The target was the BON domain-containing protein from Planctomycetaceae, and the sequence used may represent one domain of it.

Target sequence: MSATLFVPGPEVLAEQIELAVQSKTGGRVRGLRVHVIDGCVIISGRTSTYYNKQLVTHAAMEAADDALVMNEVEVC

Starting design, a 73-residue minibinder: MSPEEIIRLIEEKRYQEVADAIENGELGPPSPRIDEIDYLLTEAAINEDFGNYLLSEEFKRKLIEEYKKLKGI

Here is the predicted structure of the unmutated complex.
């Protein structure tokens, strides 16, 4: 098992962010996917209200200190 | 849900329940007015979470005003 000493890898961070977003939104975002690329967090999925879309950004910012969050969740 | 019940949810800052009501069509069918309500609801909630309480209360007031216009009350 390869360990990323002192800094989690992007896949681990993405999983942590996904868990935080699912918790905050109560599963109201369908097809949720999180990608972490060079300190940028890109989040996609689908939801029914702007309210739930914006909860995604707030949860991600809480979970990923100082990360740039790009919220690509579609409101449909 | 009655207009009085929706206004009570807003006054009590139960914003997720209002968002669920929008999703379930309880405030009416999708429309630009529902979109505006969704936006104002979001701003009220987010500013509350950030501790911008004066701004949050202003958005809540506008939210109630716009909902009343939607319902003709």
């Amino acid at each position: 098992m390869s360990a990323t000493l002192f800094v989690p890898g992007p896949e681990v961070l993405a999983e942590q962010i996904e868990l935080a977003v699912q918790s905050k939104t109560g599963g109201r975002v369908r097809g949720l996917r999180v990608h972490v690329i060079d300190g940028c967090v890109i989040i996609s999925g689908r939801t029914s209200t702007y309210y739930n879309k914006q909860l995604v950004t707030h949860a991600a910012m809480e979970a990923a200190d100082d990360a740039l969050v790009m919220n690509e969740v579609e409101v449909c | 849900m009655s207009p009085e019940e929706i206004i009570r949810l807003i006054e009590e800052k139960r914003y997720q329940e209002v968002a669920d009501a929008i999703e379930n069509g309880e405030l009416g069918p999708p429309s630009p007015r529902i979109d505006e309500i969704d936006y104002l609801l979001t701003e009220a909630a987010i500013n509350e979470d950030f501790g911008n309480y004066l701004l949050s209360e202003e958005f809540k007031r506008k939210l109630i005003e716009e909902y009343k216009k939607l319902k003709g009350i």

Every structure and every effect on binding described here was computed, by scoring the interfaces that a structure prediction model produced, and none was measured.

The first candidate carried glutamate in place of Leu41. This leucine sits on the binder's third helix, where it lay against the target's Tyr51. The mutation was far inferior by the score, and the starting design remained the current lead. The model settled on no reliable placement for the variant, so its contacts could not be read. A likely reason is that a charged side chain was a poor substitute for a greasy one against an aromatic ring.

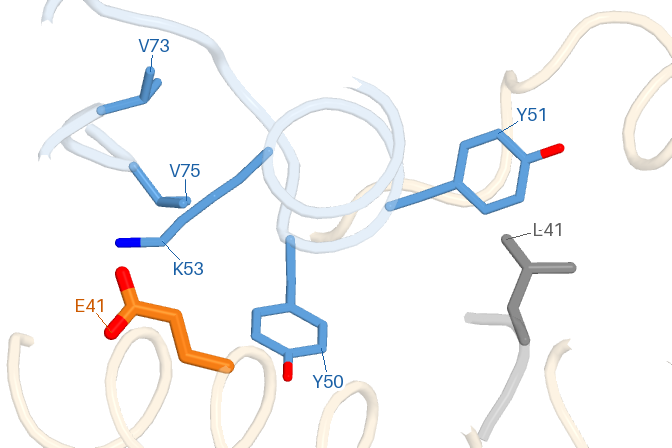
Close-up of glutamate in place of Leu41, laid onto the earlier design's pose, with the old side chain in gray, the new one in orange and target residues Tyr50, Tyr51, Lys53, Val73 and Val75 in blue. Dashes in these pictures mark polar contacts in a single prediction; some don't hold up in repeat predictions, and the text doesn't count them.

The second candidate had phenylalanine in place of Thr42, one position along the same helix. The threonine touched the target's Tyr50, Tyr51 and Gln54, and its side chain hydrogen-bonded to the backbone of Tyr51. By the score this candidate, too, was far inferior, and it was set aside. Again no dependable pose emerged. Phenylalanine cannot make the threonine's hydrogen bond and is much larger, and either difference may have counted against it in this setting.

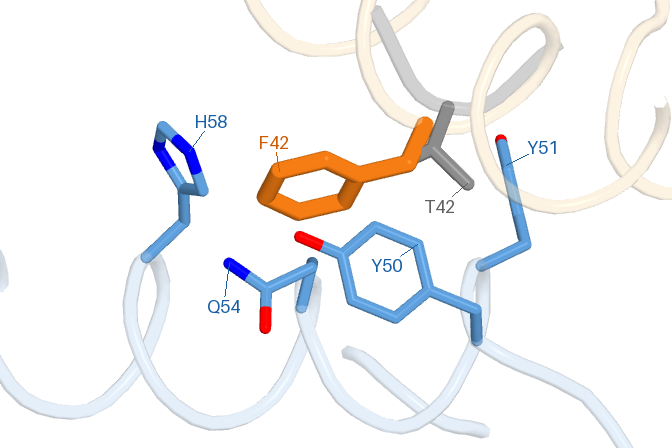
Close-up of phenylalanine in place of Thr42, laid onto the earlier design's pose, with target residues Tyr50, Tyr51, Gln54 and His58.

Next came glutamate in place of Asp38, near the start of helix 3. The aspartate rested against the target's Thr49 and Tyr50 and hydrogen-bonded to the backbone of Tyr50 and Tyr51. The candidate was inferior by the score, though not by the widest margin, and the current lead was unchanged. The model was unsure where to put the variant. Since the two residues share a charge and differ only in length, the contacts gave no firm explanation.

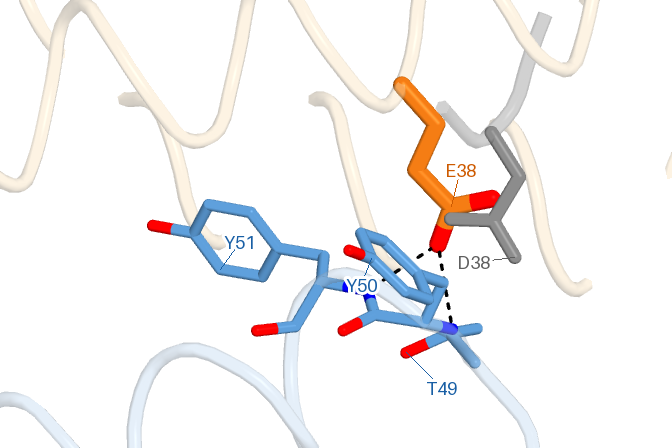
Close-up of glutamate in place of Asp38, with target residues Thr49, Tyr50 and Tyr51.

The same position was then given tryptophan in place of Asp38, with the same contacts at stake. This candidate proved far inferior by the score and was not kept. Its pose was also unreliable. Tryptophan is bulky and lacks the carboxylate that had bonded to the target's backbone, which probably explains the large predicted loss.

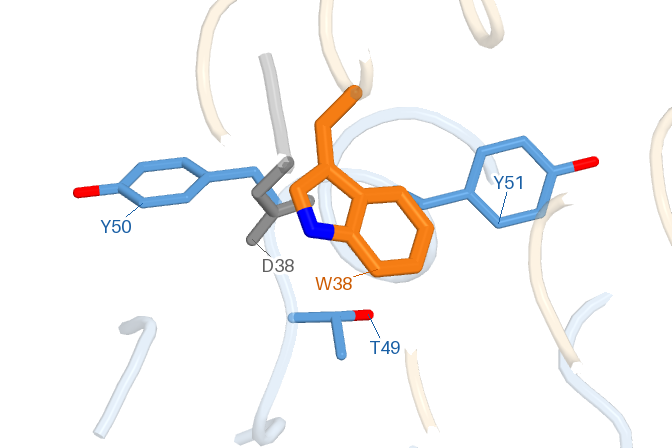
Close-up of tryptophan in place of Asp38, with target residues Thr49, Tyr50 and Tyr51.

Further along helix 3, leucine was introduced in place of Phe50, whose ring lay against the target's His58. The result was superior by the score, and the mutation was carried forward, making Leu50 part of the current lead. The new side chain still met His58. Leucine is smaller and not aromatic but equally greasy, so the contact survived; why the score rose was not evident from the contacts.

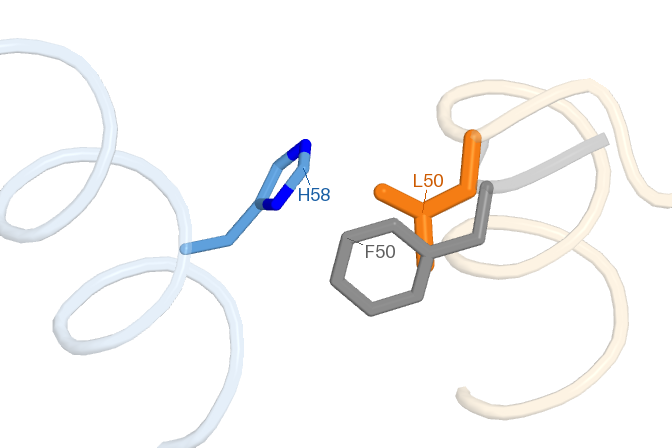
Close-up of leucine in place of Phe50, with target residue His58.

Another candidate placed leucine in place of Ala45, a small helix 3 residue in contact with the target's Tyr51. It was far inferior by the score, and the current lead stood. The prediction offered no trustworthy pose. Leucine is greasy like alanine but considerably larger, so a shortage of room beside Tyr51 is the likeliest cause.

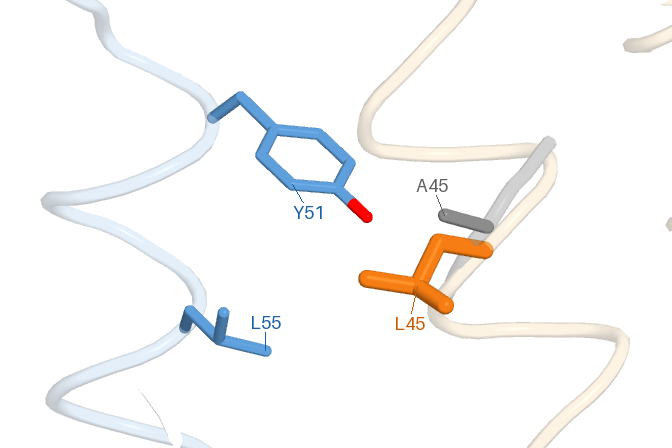
Close-up of leucine in place of Ala45, with target residues Tyr51 and Leu55.

Attention then moved to helix 2, with aspartate in place of Glu23. In the current lead, Glu23 touched the target's Ser48. The mutation was inferior by the score and was dropped. Aspartate formed a hydrogen bond to Ser48 but no longer had the broader contact with it. The negative charge was retained, so the shorter side chain may be what cost the design its predicted advantage.

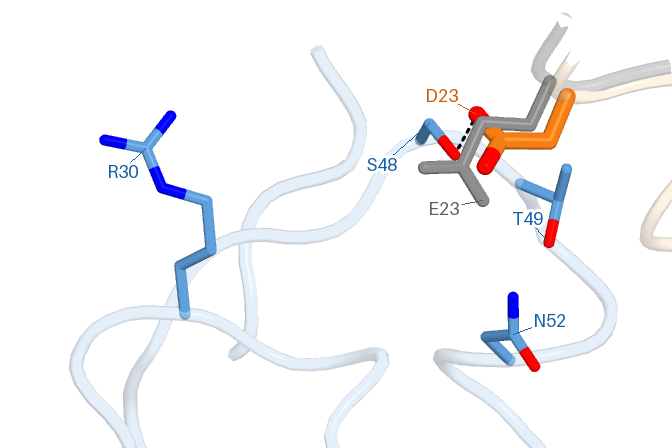
Close-up of aspartate in place of Glu23, with target residues Arg30, Ser48, Thr49 and Asn52.

Also on helix 2, one candidate had arginine in place of Gln16. The glutamine lay against the target's Arg28 and Tyr51 and hydrogen-bonded to Asn52. By the score the exchange was far inferior, leaving the current lead in place. No pose could be relied on. The new positive charge would have entered a region already occupied by the target's Arg28, and repulsion between like charges is a plausible reason.

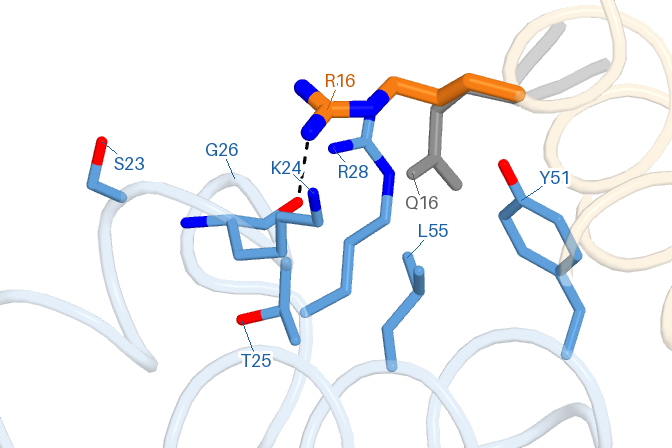
Close-up of arginine in place of Gln16, with target residues Ser23, Lys24, Thr25, Gly26, Arg28, Tyr51 and Leu55.

Glutamate in place of Asp38 was then tried a second time, now with Leu50 in the background. Asp38 still touched the target's Thr49 and Tyr50 and bonded to the backbone of Tyr50 and Tyr51. This time the candidate was superior by the score, and Glu38 joined the current lead. It kept both backbone hydrogen bonds and lay against Tyr50 and Tyr51. Elsewhere, the binder's Gln16 gained a hydrogen bond to Arg28 and Glu23 one to Ser48, while Ile22 lost Thr49 and Thr42 lost its contact and hydrogen bond with Tyr51. Only residue 50 differed between the two backgrounds, so the value of the longer acid appeared to depend on its surroundings.

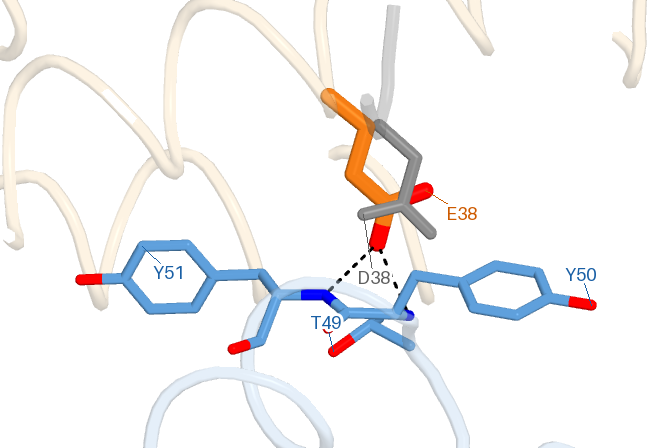
Close-up of glutamate in place of Asp38, with target residues Thr49, Tyr50 and Tyr51.

A conservative candidate followed, with lysine in place of Arg61 on helix 4. The arginine had no steady contact with the target. The two designs were level by the score, and the current lead was retained. Lysine made no steady contact either, as expected for one positive residue replacing another away from the interface.

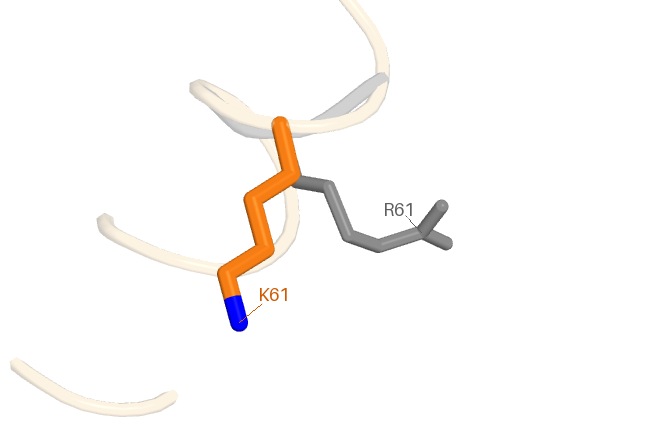
Close-up of lysine in place of Arg61, with no target residue close enough to be drawn.

Four mutations were then combined: aspartate in place of Ser31, serine in place of Asp35, phenylalanine in place of Thr42 and glutamine in place of Glu43. Of the old residues only Thr42 met the target, at Gln54. The combination was superior by the score, and all four were carried forward. Phe42 now reached the target's Tyr51, Gln54, Leu55 and His58, while the binder's Tyr15, Gln16 and Glu38 gave up their contacts with Tyr51. A large aromatic side chain plausibly suited this mixed greasy and aromatic patch, but the four were never separated, and Phe42 alone had failed in the starting design.

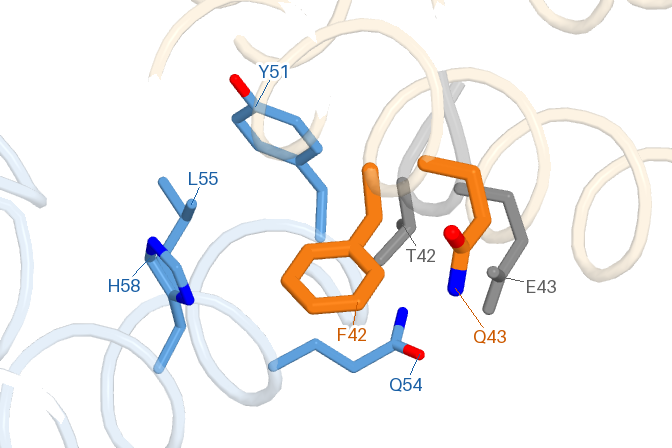
Close-up of phenylalanine in place of Thr42 and glutamine in place of Glu43, with target residues Tyr51, Gln54, Leu55 and His58.

Position 16 was revisited with tyrosine in place of Gln16. The glutamine now lay against the target's Arg28 and hydrogen-bonded to Asn52. The candidate was far inferior by the score and was rejected. Its placement was uncertain. Tyrosine is bulkier and has no amide group, so it probably could not stand in for glutamine among these polar neighbors.

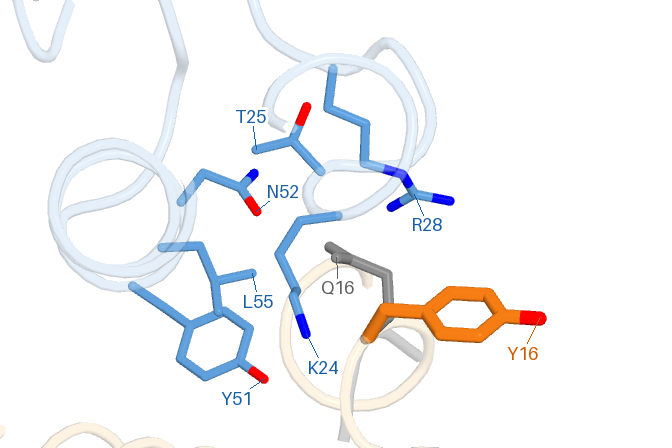
Close-up of tyrosine in place of Gln16, with target residues Lys24, Thr25, Arg28, Tyr51, Asn52 and Leu55.

A loop residue came next, with glycine in place of Lys13, which had no steady contact with the target. The mutation was superior by the score and entered the current lead. Gly13 itself touched nothing on the target, but the binder's nearby Tyr15 regained its contact with Tyr51. An indirect effect through the loop is possible, though the contacts do not establish one.

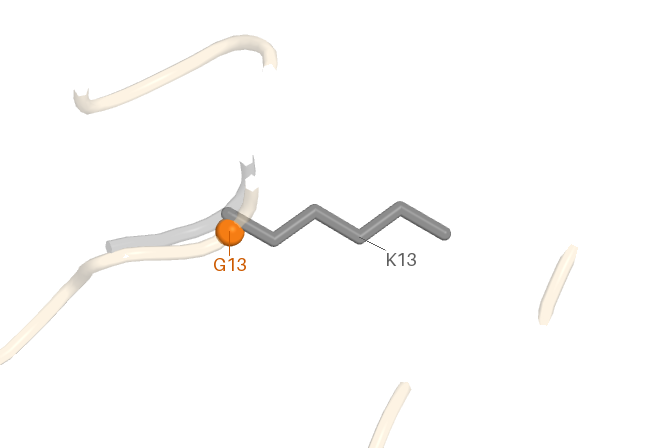
Close-up of glycine in place of Lys13, with no target residue close enough to be drawn.

The next candidate joined lysine in place of Glu23, alanine in place of Phe42, alanine in place of Asp49 and arginine in place of Leu50. Glu23 touched and hydrogen-bonded to the target's Ser48; Phe42 covered Tyr51, Gln54, Leu55 and His58; Asp49 formed a salt bridge with Lys24, though near the like-charged Glu62; and Leu50 met His58. Together the mutations were far inferior by the score, and none was kept. Lys23 still touched Ser48 but lost the hydrogen bond, Ala42 retained only Tyr51 and Gln54, Ala49 was left with a faint contact to Lys24, and Arg50 remained against His58. Small gains by Glu38 at Tyr51 and Ile46 at Leu55 did not compensate. Lost aromatic surface and a lost salt bridge may both have contributed, in unknown shares.

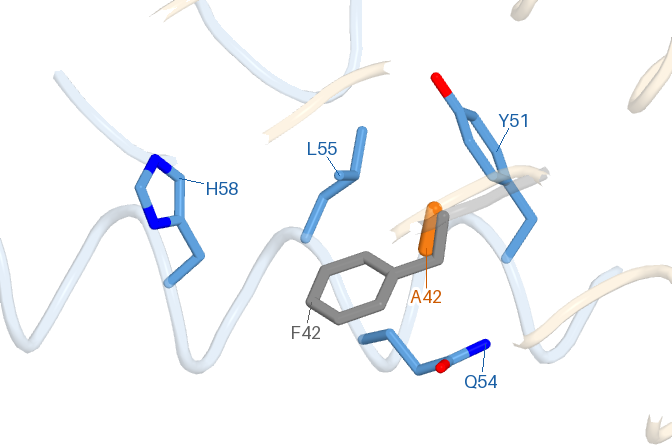
Close-up of alanine in place of Phe42, with target residues Tyr51, Gln54, Leu55 and His58.

Another four-fold candidate had lysine in place of Glu23, glutamine in place of Glu38, methionine in place of Tyr39 and isoleucine in place of Leu50. Glu23 and Leu50 held the contacts just described, Glu38 touched the target's Thr49 and Tyr50 and bonded to the backbone of Tyr50 and Tyr51, and Tyr39 only grazed Gln54. This set was likewise far inferior by the score, and the current lead survived intact. With no secure pose, the blame could not be divided, although the removal of two negative charges may have mattered.

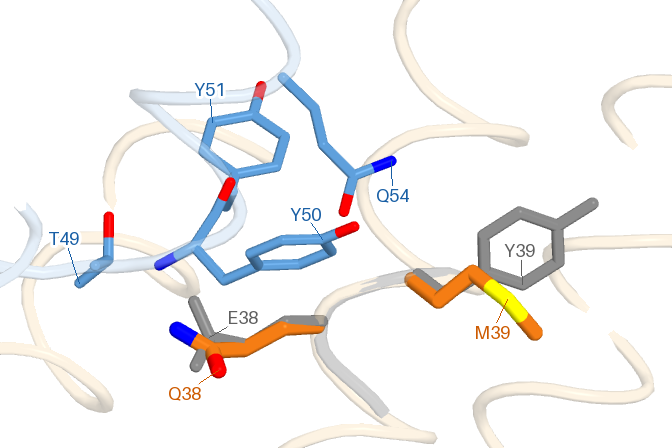
Close-up of glutamine in place of Glu38 and methionine in place of Tyr39, laid onto the earlier design's pose, with target residues Thr49, Tyr50, Tyr51 and Gln54.

Near the chain's start, threonine was placed in place of Ser2, a loop residue without steady target contact. The score showed no real difference, and the current lead was kept. Thr2 also stayed clear of the target, in keeping with a small change between similar residues far from the interface.

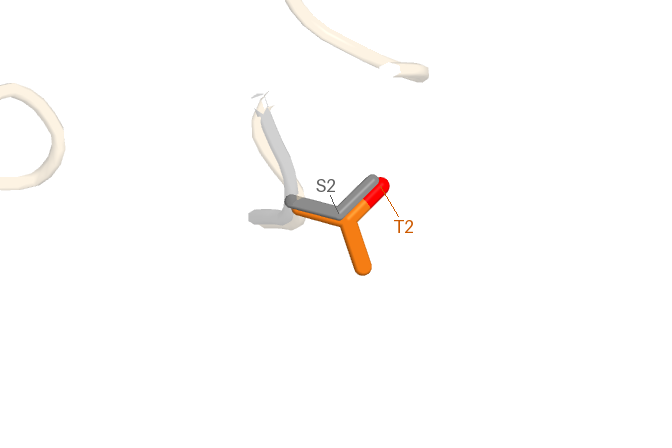
Close-up of threonine in place of Ser2, with no target residue close enough to be drawn.

Histidine in place of Glu23 tested that position singly once more, against the glutamate's contact and hydrogen bond with the target's Ser48. It was far inferior by the score and was discarded. Yet His23 made the same listed contacts with Ser48, so these do not explain the drop; the loss of the negative charge is one possibility.

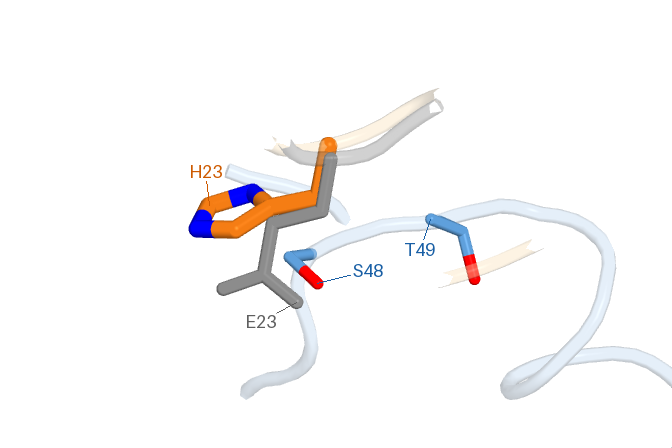
Close-up of histidine in place of Glu23, with target residues Ser48 and Thr49.

At position 41, tyrosine was introduced in place of Leu41, which still lay against the target's Tyr51. The candidate was far inferior by the score, and leucine was retained. The pose was not reliable. Tyrosine is larger than leucine and carries a polar hydroxyl, so it may have fitted poorly here despite its aromatic ring.

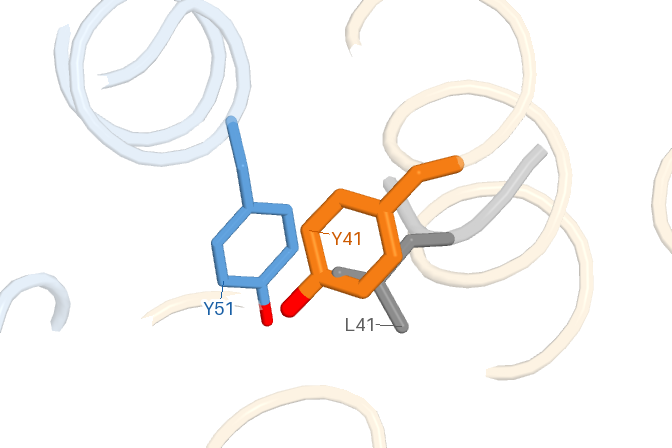
Close-up of tyrosine in place of Leu41, with target residue Tyr51.

Finally, arginine in place of Gln16 was repeated in the updated background, where the glutamine touched Arg28 and hydrogen-bonded to both Arg28 and Asn52 of the target. It was again far inferior by the score and was not adopted. Here the pose was readable: Arg16 bonded to the backbone of Lys24 and lay against Arg28, but lost Asn52, and the binder's Tyr15 lost Tyr51. The like charges of Arg16 and Arg28 offer the simplest explanation.

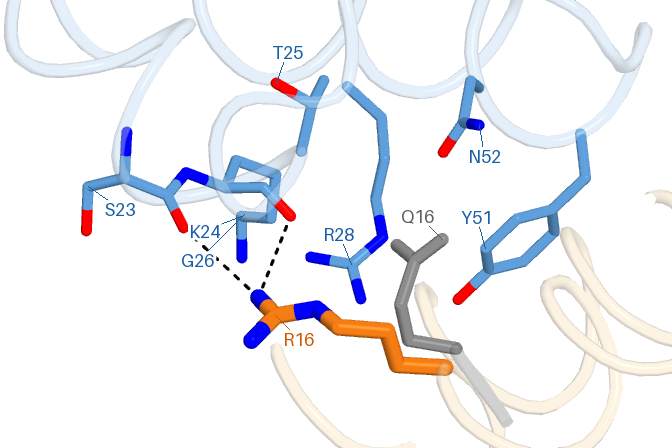
Close-up of arginine in place of Gln16, with target residues Ser23, Lys24, Thr25, Gly26, Arg28, Tyr51 and Asn52.

The best design was therefore the lead reached with Gly13, which also carried Asp31, Ser35, Glu38, Phe42, Gln43 and Leu50. It was far superior to the starting design by the score, although whether it binds in reality is unknown.

Final design: MSPEEIIRLIEEGRYQEVADAIENGELGPPDPRISEIEYLLFQAAINEDLGNYLLSEEFKRKLIEEYKKLKGI

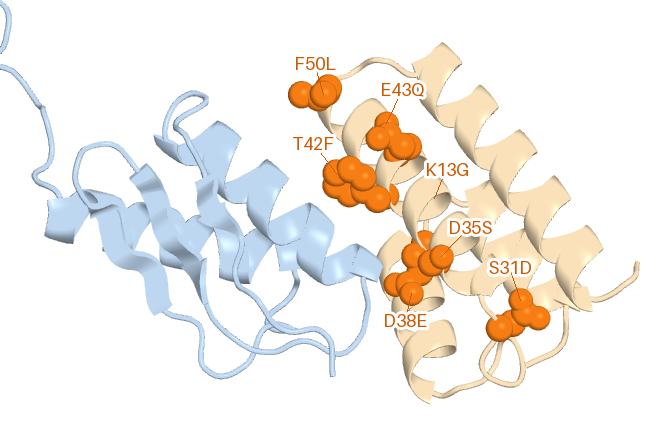
The whole final complex, with the target in pale blue, the binder in pale orange and the side chains that differ from the start as orange spheres.

Taken together, the predictions favored a binder that surrounded the target's Tyr51 with closely sized, mostly greasy side chains. Leucine was preferred at position 41, where both a charged and a larger aromatic residue failed, and alanine at position 45, where leucine failed. Position 38 called for an acid that could bond to the backbone of Tyr50 and Tyr51; glutamate surpassed aspartate only once Leu50 was present, and tryptophan was strongly disfavored. At position 16, beside Arg28 and Asn52, glutamine outperformed arginine and tyrosine, which argues against adding positive charge or bulk there. Glutamate was best at position 23, near Ser48: aspartate cost something and histidine much more, while lysine appeared only in failed combinations.

Toward Leu55 and His58, phenylalanine at position 42 was favored in the later background, but its benefit was never isolated from its three companions. Leucine at position 50 improved on phenylalanine against His58; arginine and isoleucine there were tried only within failing sets. The salt bridges from the binder's Asp20 to Arg28 and from Asp49 to Lys24 seem worth keeping, although the first was never tested and the second was lost only alongside other changes. Away from the interface, similar residues could be exchanged at positions 2 and 61 without predicted effect, whereas glycine at position 13 helped for reasons the contacts leave open.